The target is an FCP1 homology domain-containing protein from Magnetospirillum.

Target sequence: MAVLYLDIDGPLLRSAVPGAVWNAGWEIAPHAGAFLRWAVEHHTPYWLTTRDRSGSHAGIVRAFRECSNWDDALEPLLLRITPLRWDASKAAAINMQADFYWIDDDPGPFDLMLLEQQGRRDRWIEANTDVFPDALLAVMAVIDVLTNAYFAPT

Starting binder sequence: MVFGKHFKQKLIEPIQAYKEKYSDNGTARGLAEKAIEKLEDYLEDNPDLLDDDADEVFNKQYG

Structure prediction before any mutation:
């Protein structure tokens, strides 16, 4: 059981035409539904995303709904994940004392500096589905192993 | 049960792919290497998971 801070753009949403000069729209990344179900069932996930800074689901749900491959079954999962209020720095909203992982494709240098000051930079897991479509499978596997999901007493 | 069913496909292969994809990112590579080391230690303590290729055995049961 860990705390998960989830970015949306990059890990869960990708460009519908990767490498396009124009923003050709967004699509939901491969394995996103399985990832979100895994997160809510096994961990404590929070939204930490530029899609919402106010602690509201509205912008988050809208971002997913506007994707070309939107599936209504995702909405309950999105609503089960608590959106964090944050302003200038994502890392300032992270509870550095928790057993957490932060899934994000591009943290700012100030955010990485804050993680380093706390000795927690190894809690950032880079994931960008534009360049690594199966990233979410890898993220689940890494976190499951590091949290001893397969080694826990029965 | 859930362990061996997809062990190779759900754990080993994705973690190795992540390590290769982010080989120039020391943080990401280090996380993948730590996870692989934990898996190797687990397999040493549970050699039956690899007997007759545990993934294939569990795949036959599943499918």
């Amino acid at each position: 059981m860990a705390v998960l801070y989830l970015d949306i753009d990059g890990p869960l949403l990708r460009s519908a035409v990767p490498g396009a000069v124009w923003n050709a729209g967004w699509e939901i990344a491969p394995h996103a539904g399985a990832f979100l179900r895994w997160a809510v069932e096994h961990h404590t996930p929070y939204w930490l995303t530029t899609r919402d800074r106010s602690g509201s689901h509205a912008g988050i749900v809208r971002a997913f709904r506007e994707c070309s491959n939107w599936d209504d079954a995702l909405e309950p999962l999105l609503l089960r994940i608590t959106p964090l209020r944050w302003d200038a720095s994502k890392a300032a909203a992270i509870n550095m004392q928790a057993d957490f992982y932060w899934i994000d494709d591009d943290p700012g240098p100030f955010d990485l500096m804050l993680l380093e000051q706390q000795g927690r930079r190894d809690r950032w897991i880079e994931a960008n589905t534009d360049v690594f479509p199966d990233a979410l499978l890898a993220v689940m596997a890494v976190i499951d192993v590091l949290t001893n999901a397969y080694f826990a007493p029965t | 049960m859930v362990f061996g069913k997809h062990f190779k496909q759900k754990l080993i292969e994705p973690i190795q792919a992540y390590k290769e994809k982010y080989s120039d990112n020391g943080t990401a590579r280090g996380l993948a290497e730590k996870a692989i080391e934990k898996l190797e230690d687990y397999l040493e303590d549970n050699p039956d998971l690899l007997d007759d290729d545990a993934d294939e055995v569990f795949n036959k049961q599943y499918g």

All structures and binding effects described here are predictions from modelled complexes, not measurements.

## Trial 1: P14V

P14, in the binder's first helix, rests against target L137 and A138. With valine in its place, predicted affinity increases greatly, and the variant becomes the current lead. V14 keeps both partners, while binder F7 and K8 gain contacts with target Y150 and some contacts elsewhere lapse. Valine restores the backbone NH that proline lacks, so it probably steadies the helix while still suiting this nonpolar patch.

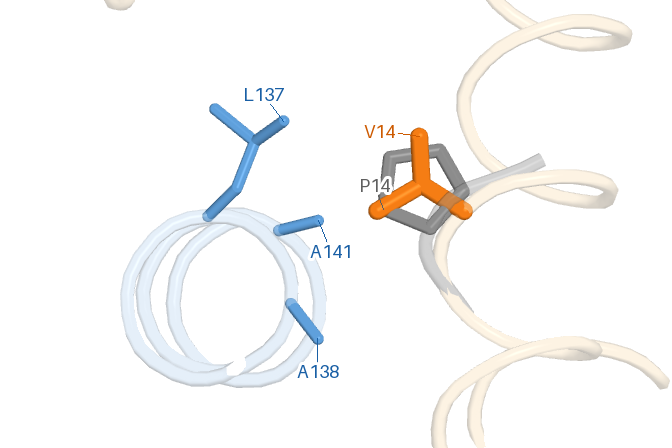
P14V beside target L137, A138 and A141, with the old side chain gray, the new one orange and target residues blue. Only one of the repeated predictions is pictured each time, with dashes for its possible hydrogen bonds; the description keeps to bonds found in a majority of the models.

## Trial 2: F7Y, K8T and A28G

Binder F7 and K8 both lie against target Y150, and K8 also hydrogen-bonds to its backbone; A28, in the second helix, has no stable partner. The triple variant is a much poorer predicted binder. Y7 stays on Y150, T8 loses it, and G28 only grazes the target. The lost lysine contacts or glycine's helix-loosening flexibility could contribute, but their effects cannot be separated.

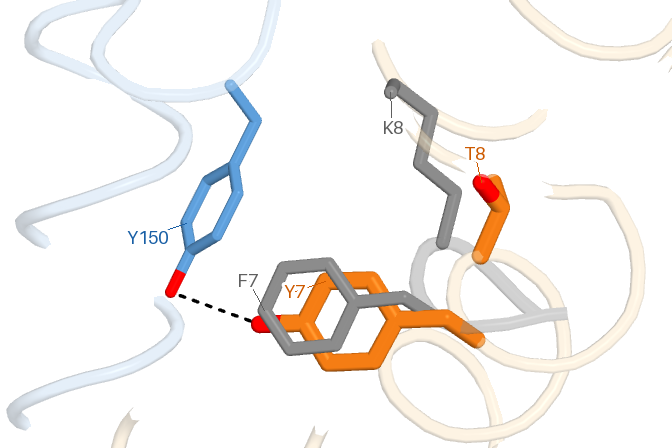
F7Y and K8T beside target Y150.

## Trial 3: T27V

In the binder's second helix, T27 hydrogen-bonds to target R121 and touches W124. Predicted affinity decreases sharply with valine. V27 contacts R121, D122 and W124 but cannot form the hydrogen bond. Because the two side chains are similar in size, the missing hydroxyl is the likely cause.

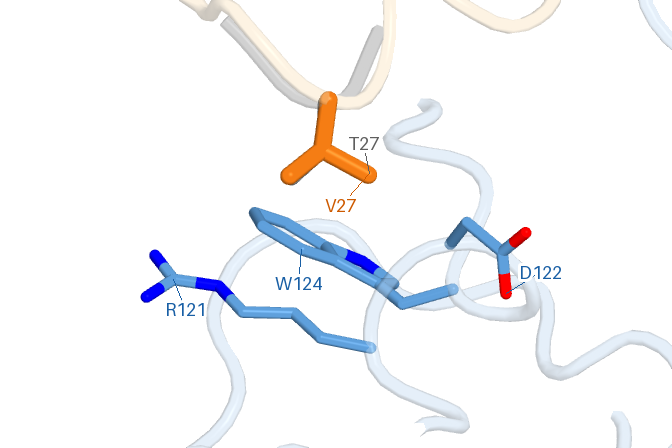
T27V with target R121, D122 and W124.

## Trial 4: L31K

L31, a turn further along the binder helix, sits against target D122 and I125. Lysine here makes a far poorer predicted binder. K31 hydrogen-bonds to the D122 backbone and reaches L146, but leaves I125 and lies near target R123. Repulsion between the positive charges, together with loss of the bond from binder T27 to target R121, may outweigh the gains.

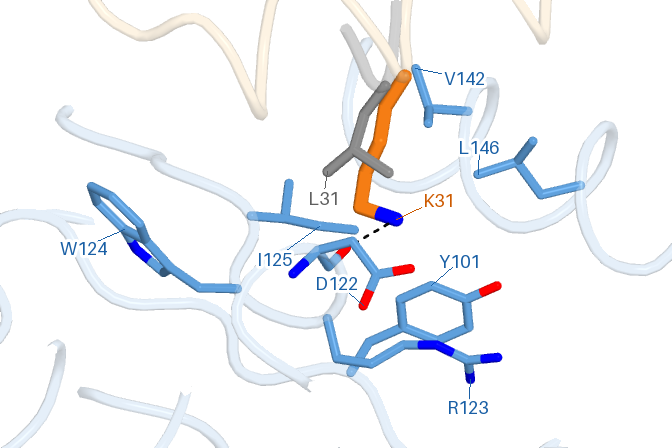
L31K among target D122, R123, I125 and L146.

## Trial 5: N25M

From the loop between the binder's first two helices, N25 touches target W124 and hydrogen-bonds to E126. Predicted affinity decreases when it becomes methionine. M25 finds no lasting contact, and nearby T27 loses its bond to target R121, suggesting that a short polar side chain helps secure this turn.

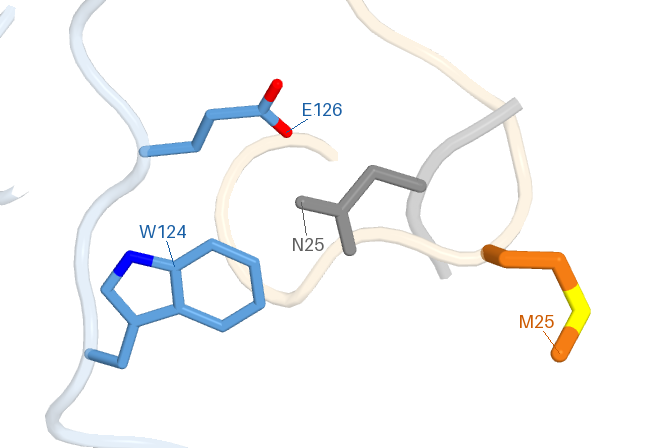
N25M near target W124 and E126.

## Trial 6: F7L

Leucine replaces binder F7, whose ring meets target Y150. The result is a large decrease in predicted affinity. L7 still reaches Y150, although binder K8 no longer packs against it. A branched side chain may fit the tyrosine less well than a flat ring does.

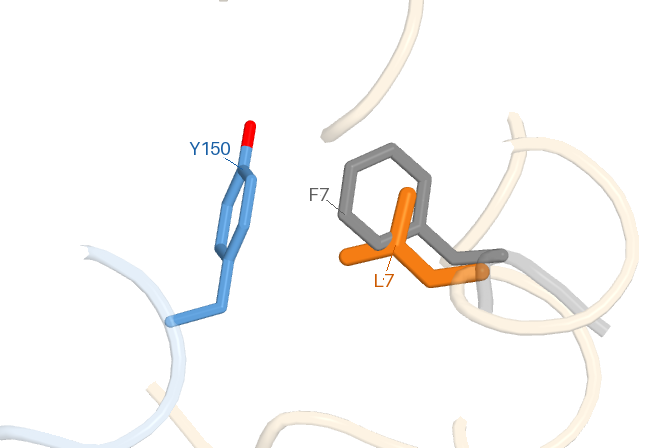
F7L next to target Y150.

## Trial 7: A35F

The small A35, in the binder's second helix, faces target V145. Phenylalanine yields a much poorer predicted binder, and the model cannot place the variant reliably. The ring probably needs more room than the closely packed helices allow.

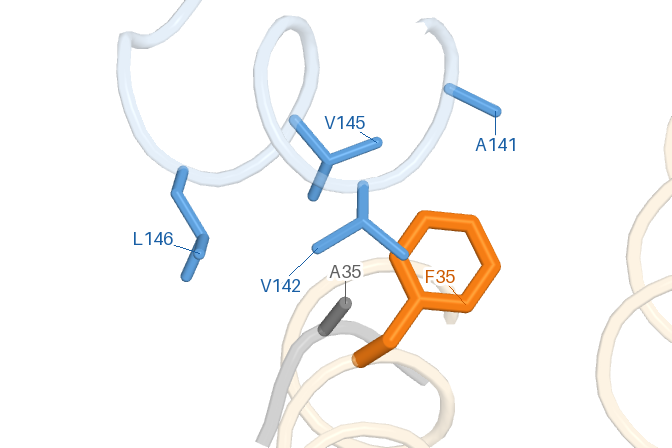
A35F with target A141, V142, V145 and L146.

## Trial 8: F7L, Y18L and Y22V

Three aromatic residues of the binder's first helix change together. F7 touches target Y150; Y18 and Y22 both contact E126 and F132, and hydrogen-bond to the target backbone at E126 and N128, respectively. Predicted affinity decreases greatly. L18 and V22 retain some packing but neither bond, and binder N25 loses its contacts. The tyrosines plausibly anchor this target loop, although F7L alone already carries a large penalty.

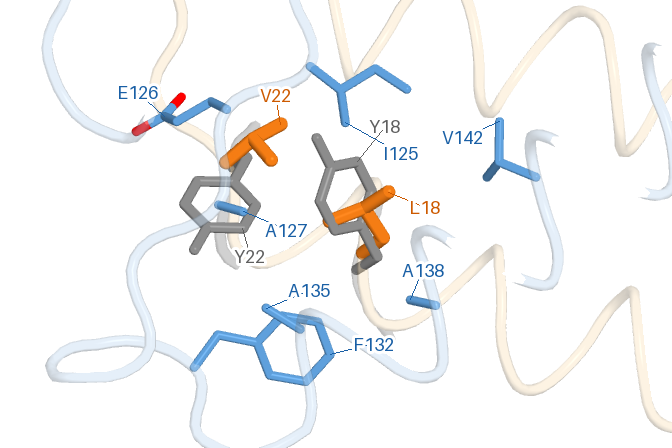
Y18L and Y22V near target E126, F132 and A138.

## Trial 9: F3L, F58W and Q61L

F3, near the binder's N-terminus, touches target Y150. In the third helix, F58 meets target L137 and Q61 hydrogen-bonds to Y150. Substituting all three gives a far poorer predicted binder. L3 and W58 keep their partners, whereas L61 scarcely reaches Y150, and the backbone of binder G63 loses its bond to target R37. The missing hydrogen bonds may matter, but no substitution is tested alone.

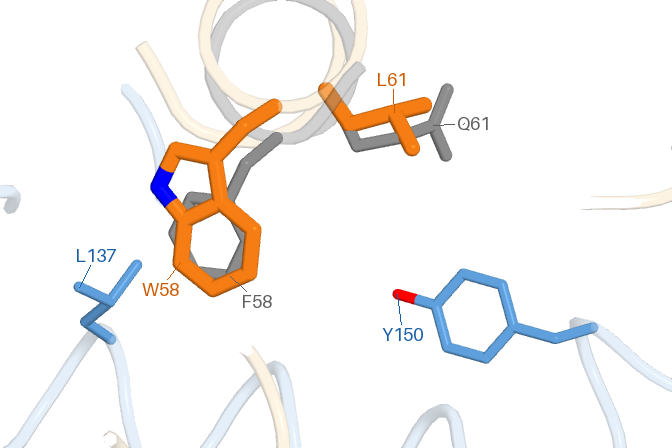
F58W and Q61L with target L137 and Y150.

## Trial 10: L11M

Binder L11 lies against target A141 and Y150 from the first helix. With methionine, predicted affinity decreases. M11 touches the same residues, so the contacts do not explain the difference.

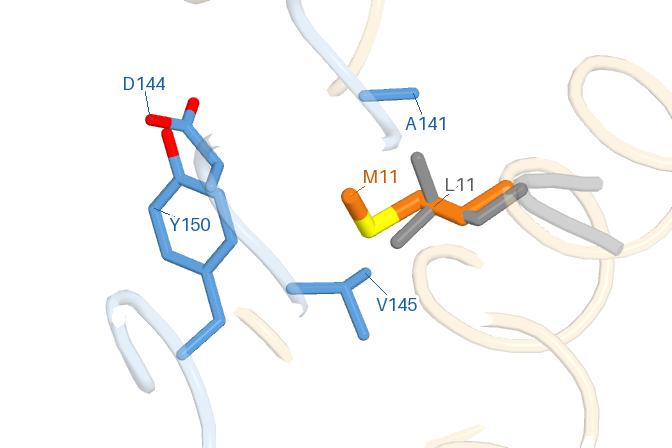
L11M among target A141, D144, V145 and Y150.

## Trial 11: A17W, Y18M and L39Y

Binder A17 and Y18 both touch target F132, with Y18 also bonded to the E126 backbone, while binder L39 meets target V145 and F151. This combination is a much poorer predicted binder and has no dependable modelled arrangement. Crowding by the two larger side chains and removal of the Y18 hydroxyl are both possible causes.

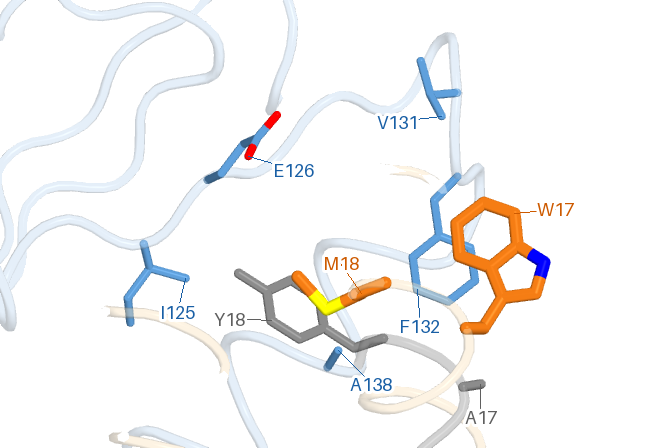
Y18M and A17W near target E126, V131, F132 and A138.

## Trial 12: I15Y

I15, in the binder's first helix, nestles against target A141 and V142. Tyrosine brings a steep decrease in predicted affinity, and the binding geometry becomes uncertain. A long ring with a polar tip is probably hard to accommodate against these small nonpolar residues.

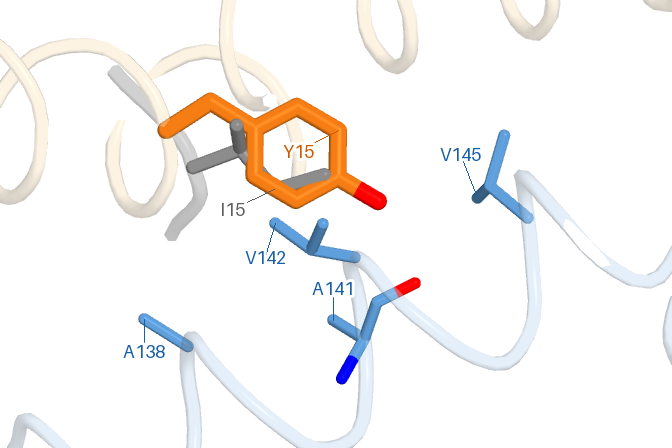
I15Y facing target A138, A141, V142 and V145.

## Trial 13: K8L, K34R and L50E

Binder K8 contacts target Y150 and its backbone, K34 in the second helix touches target L146, and the loop residue L50 has no regular partner. Predicted affinity increases, and all three substitutions join P14V in the current lead. R34 keeps L146 and forms a salt bridge with target D122; L8 only brushes Y150, and E50 stays off the interface. Arginine's longer reach toward the carboxylate is an attractive explanation, though the other substitutions may contribute.

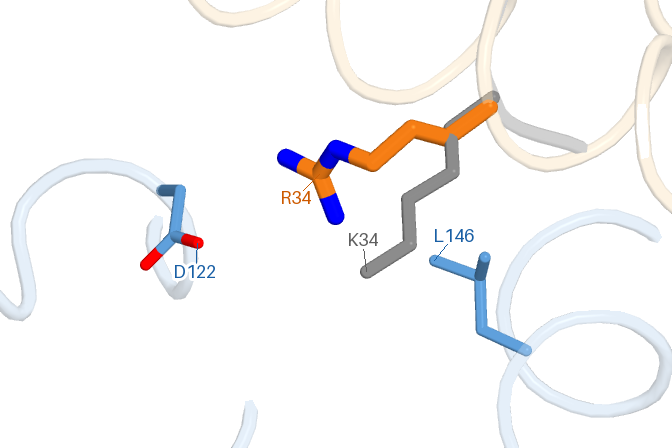
K34R with target D122 and L146.

## Trial 14: F3D

Aspartate replaces F3, which rests on target Y150 from the binder's N-terminal loop. Against the new lead, this is a far poorer predicted binder. D3 makes only marginal contact with Y150, presumably because a short, charged side chain prefers water to an aromatic surface.

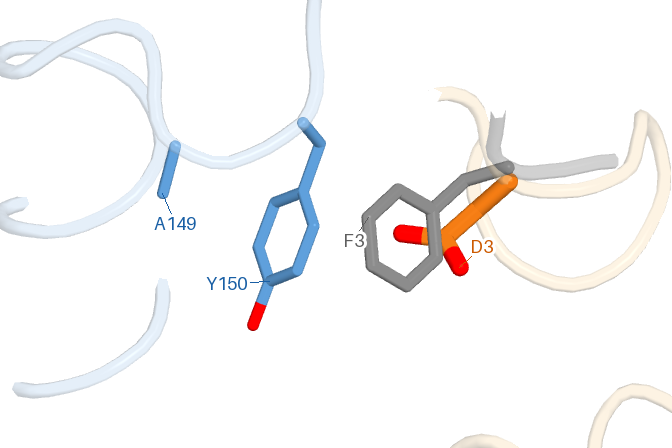
F3D beside target A149 and Y150.

## Trial 15: Y18R

Binder Y18 packs against target F132 and A138 and hydrogen-bonds to the E126 backbone. Predicted affinity decreases greatly with arginine, and no trustworthy placement emerges. Arginine can donate hydrogen bonds, but its flexible, charged side chain likely cannot replace the ring in this largely nonpolar site.

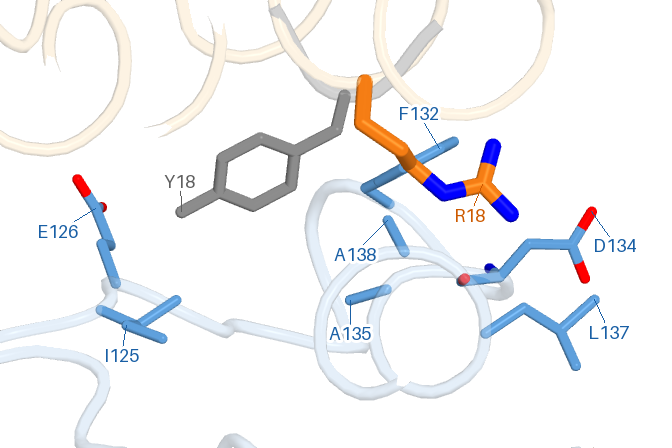
Y18R, overlaid on the earlier design's pose, near target E126, F132 and A138.

## Trial 16: F7A

Binder F7, still in contact with target Y150, is trimmed to alanine. The variant is a poorer predicted binder. A7 no longer reaches the target, and binder Q61 also leaves Y150, while binder L8, L11 and K38 gain packing. Those gains might explain why losing the ring costs less here than in F7L, although the two trials start from different leads.

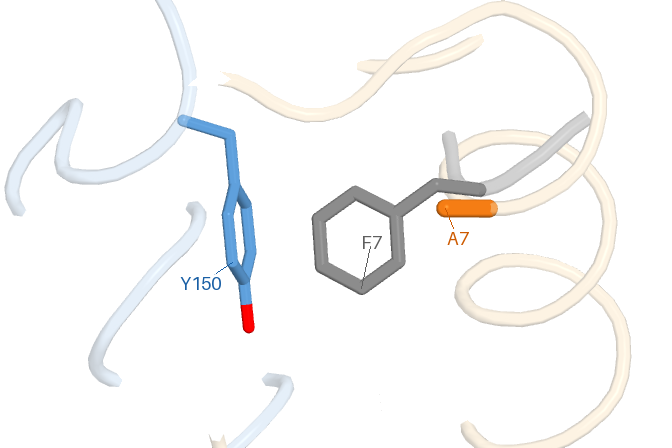
F7A next to target Y150.

## Trial 17: L8A, K21Y and R34K

In the current lead, L8 skims target Y150, K21 touches target F132, and R34 pairs with target D122. Changing all three causes a large decrease in predicted affinity. Y21 adds packing and a backbone hydrogen bond at target V131, but A8 has no stable contact and K34 lacks the salt bridge. This is consistent with a useful role for R34, without isolating it.

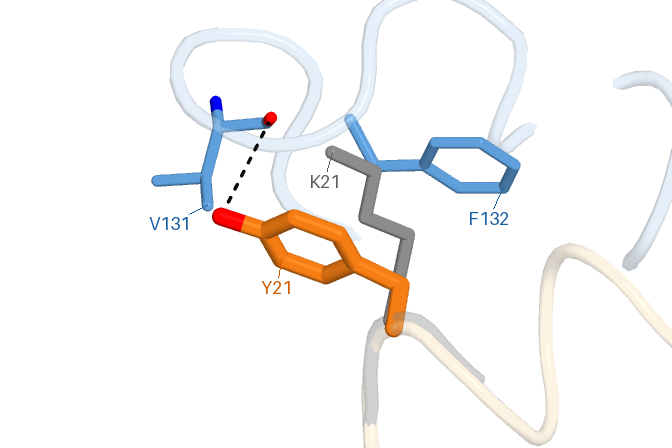
K21Y beside target V131 and F132.

## Trial 18: F3V

Valine takes the place of binder F3 against target Y150. Predicted affinity is essentially unchanged, and the current lead is retained. V3 preserves the contact that aspartate nearly loses, suggesting that this position needs nonpolar surface but not necessarily a ring.

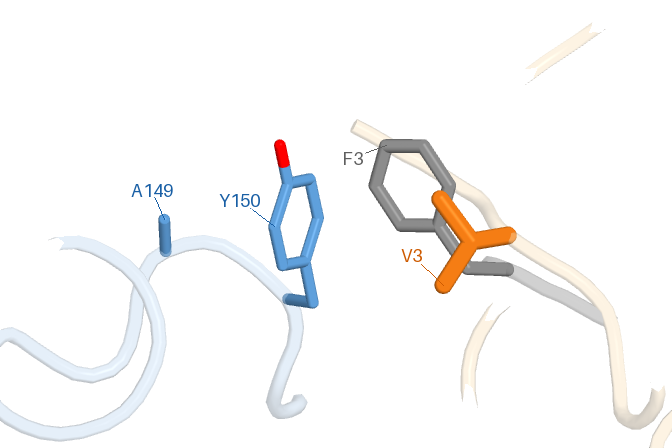
F3V beside target A149 and Y150.

## Trial 19: L11S, T27V and Q61N

Binder L11 and Q61 both touch target Y150, while T27 bonds to target R121 and meets W124. Together these substitutions make a poorer predicted binder. S11 keeps Y150 and adds a hydrogen bond to it, V27 only packs against R121, and N61 loses contact. The missing T27 hydroxyl may again contribute, although the decrease is smaller than for T27V alone in the earlier lead.

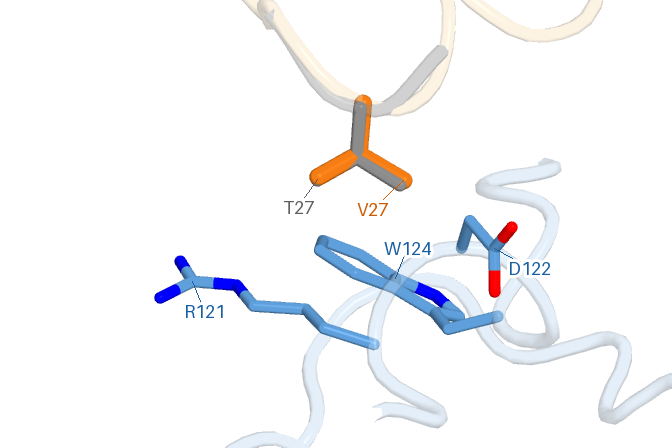
T27V near target R121, D122 and W124.

## The final design and the target's preferences

The best design is the lead from trial 13, which carries K8L, P14V, K34R and L50E and is a far better predicted binder than the starting sequence.

Final binder sequence: MVFGKHFLQKLIEVIQAYKEKYSDNGTARGLAERAIEKLEDYLEDNPDLEDDDADEVFNKQYG

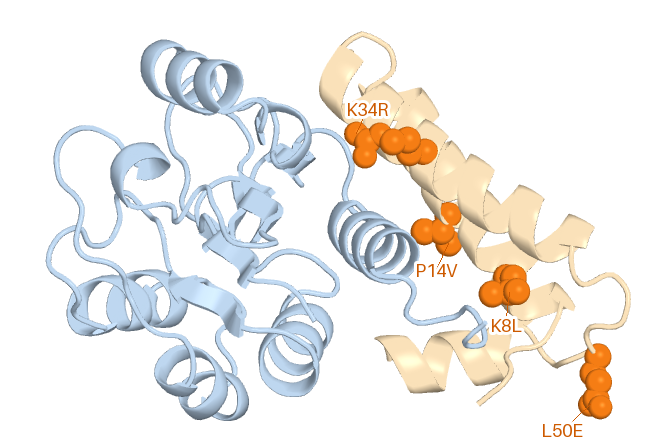
The final complex, with the target pale blue, the binder pale orange and side chains that differ from the start as orange spheres.

The predictions favor compact nonpolar side chains against the target helix from L137 to L146, supplied by binder V14, I15, A35 and L39. Valine in place of proline at position 14 is the only gain traced to a single substitution. Around target Y150, they favor phenylalanine at binder position 7 and leucine at 11, while position 3 accepts either phenylalanine or valine.

Along target R121 to F132, the preferred residues combine packing with specific polar contacts. Binder Y18 and Y22 cover F132 and bond to the target backbone, N25 bonds to target E126, and T27 to target R121. Nearby, binder L31 covers target I125, and R34 pairs with target D122, although the support for Y22 and R34 comes only from combined substitutions.

The predictions argue against bulky rings at binder positions 15 and 35, negative charge at 3, positive charge at 18 or 31, and nonpolar replacements that remove the hydrogen bonds at 25 and 27.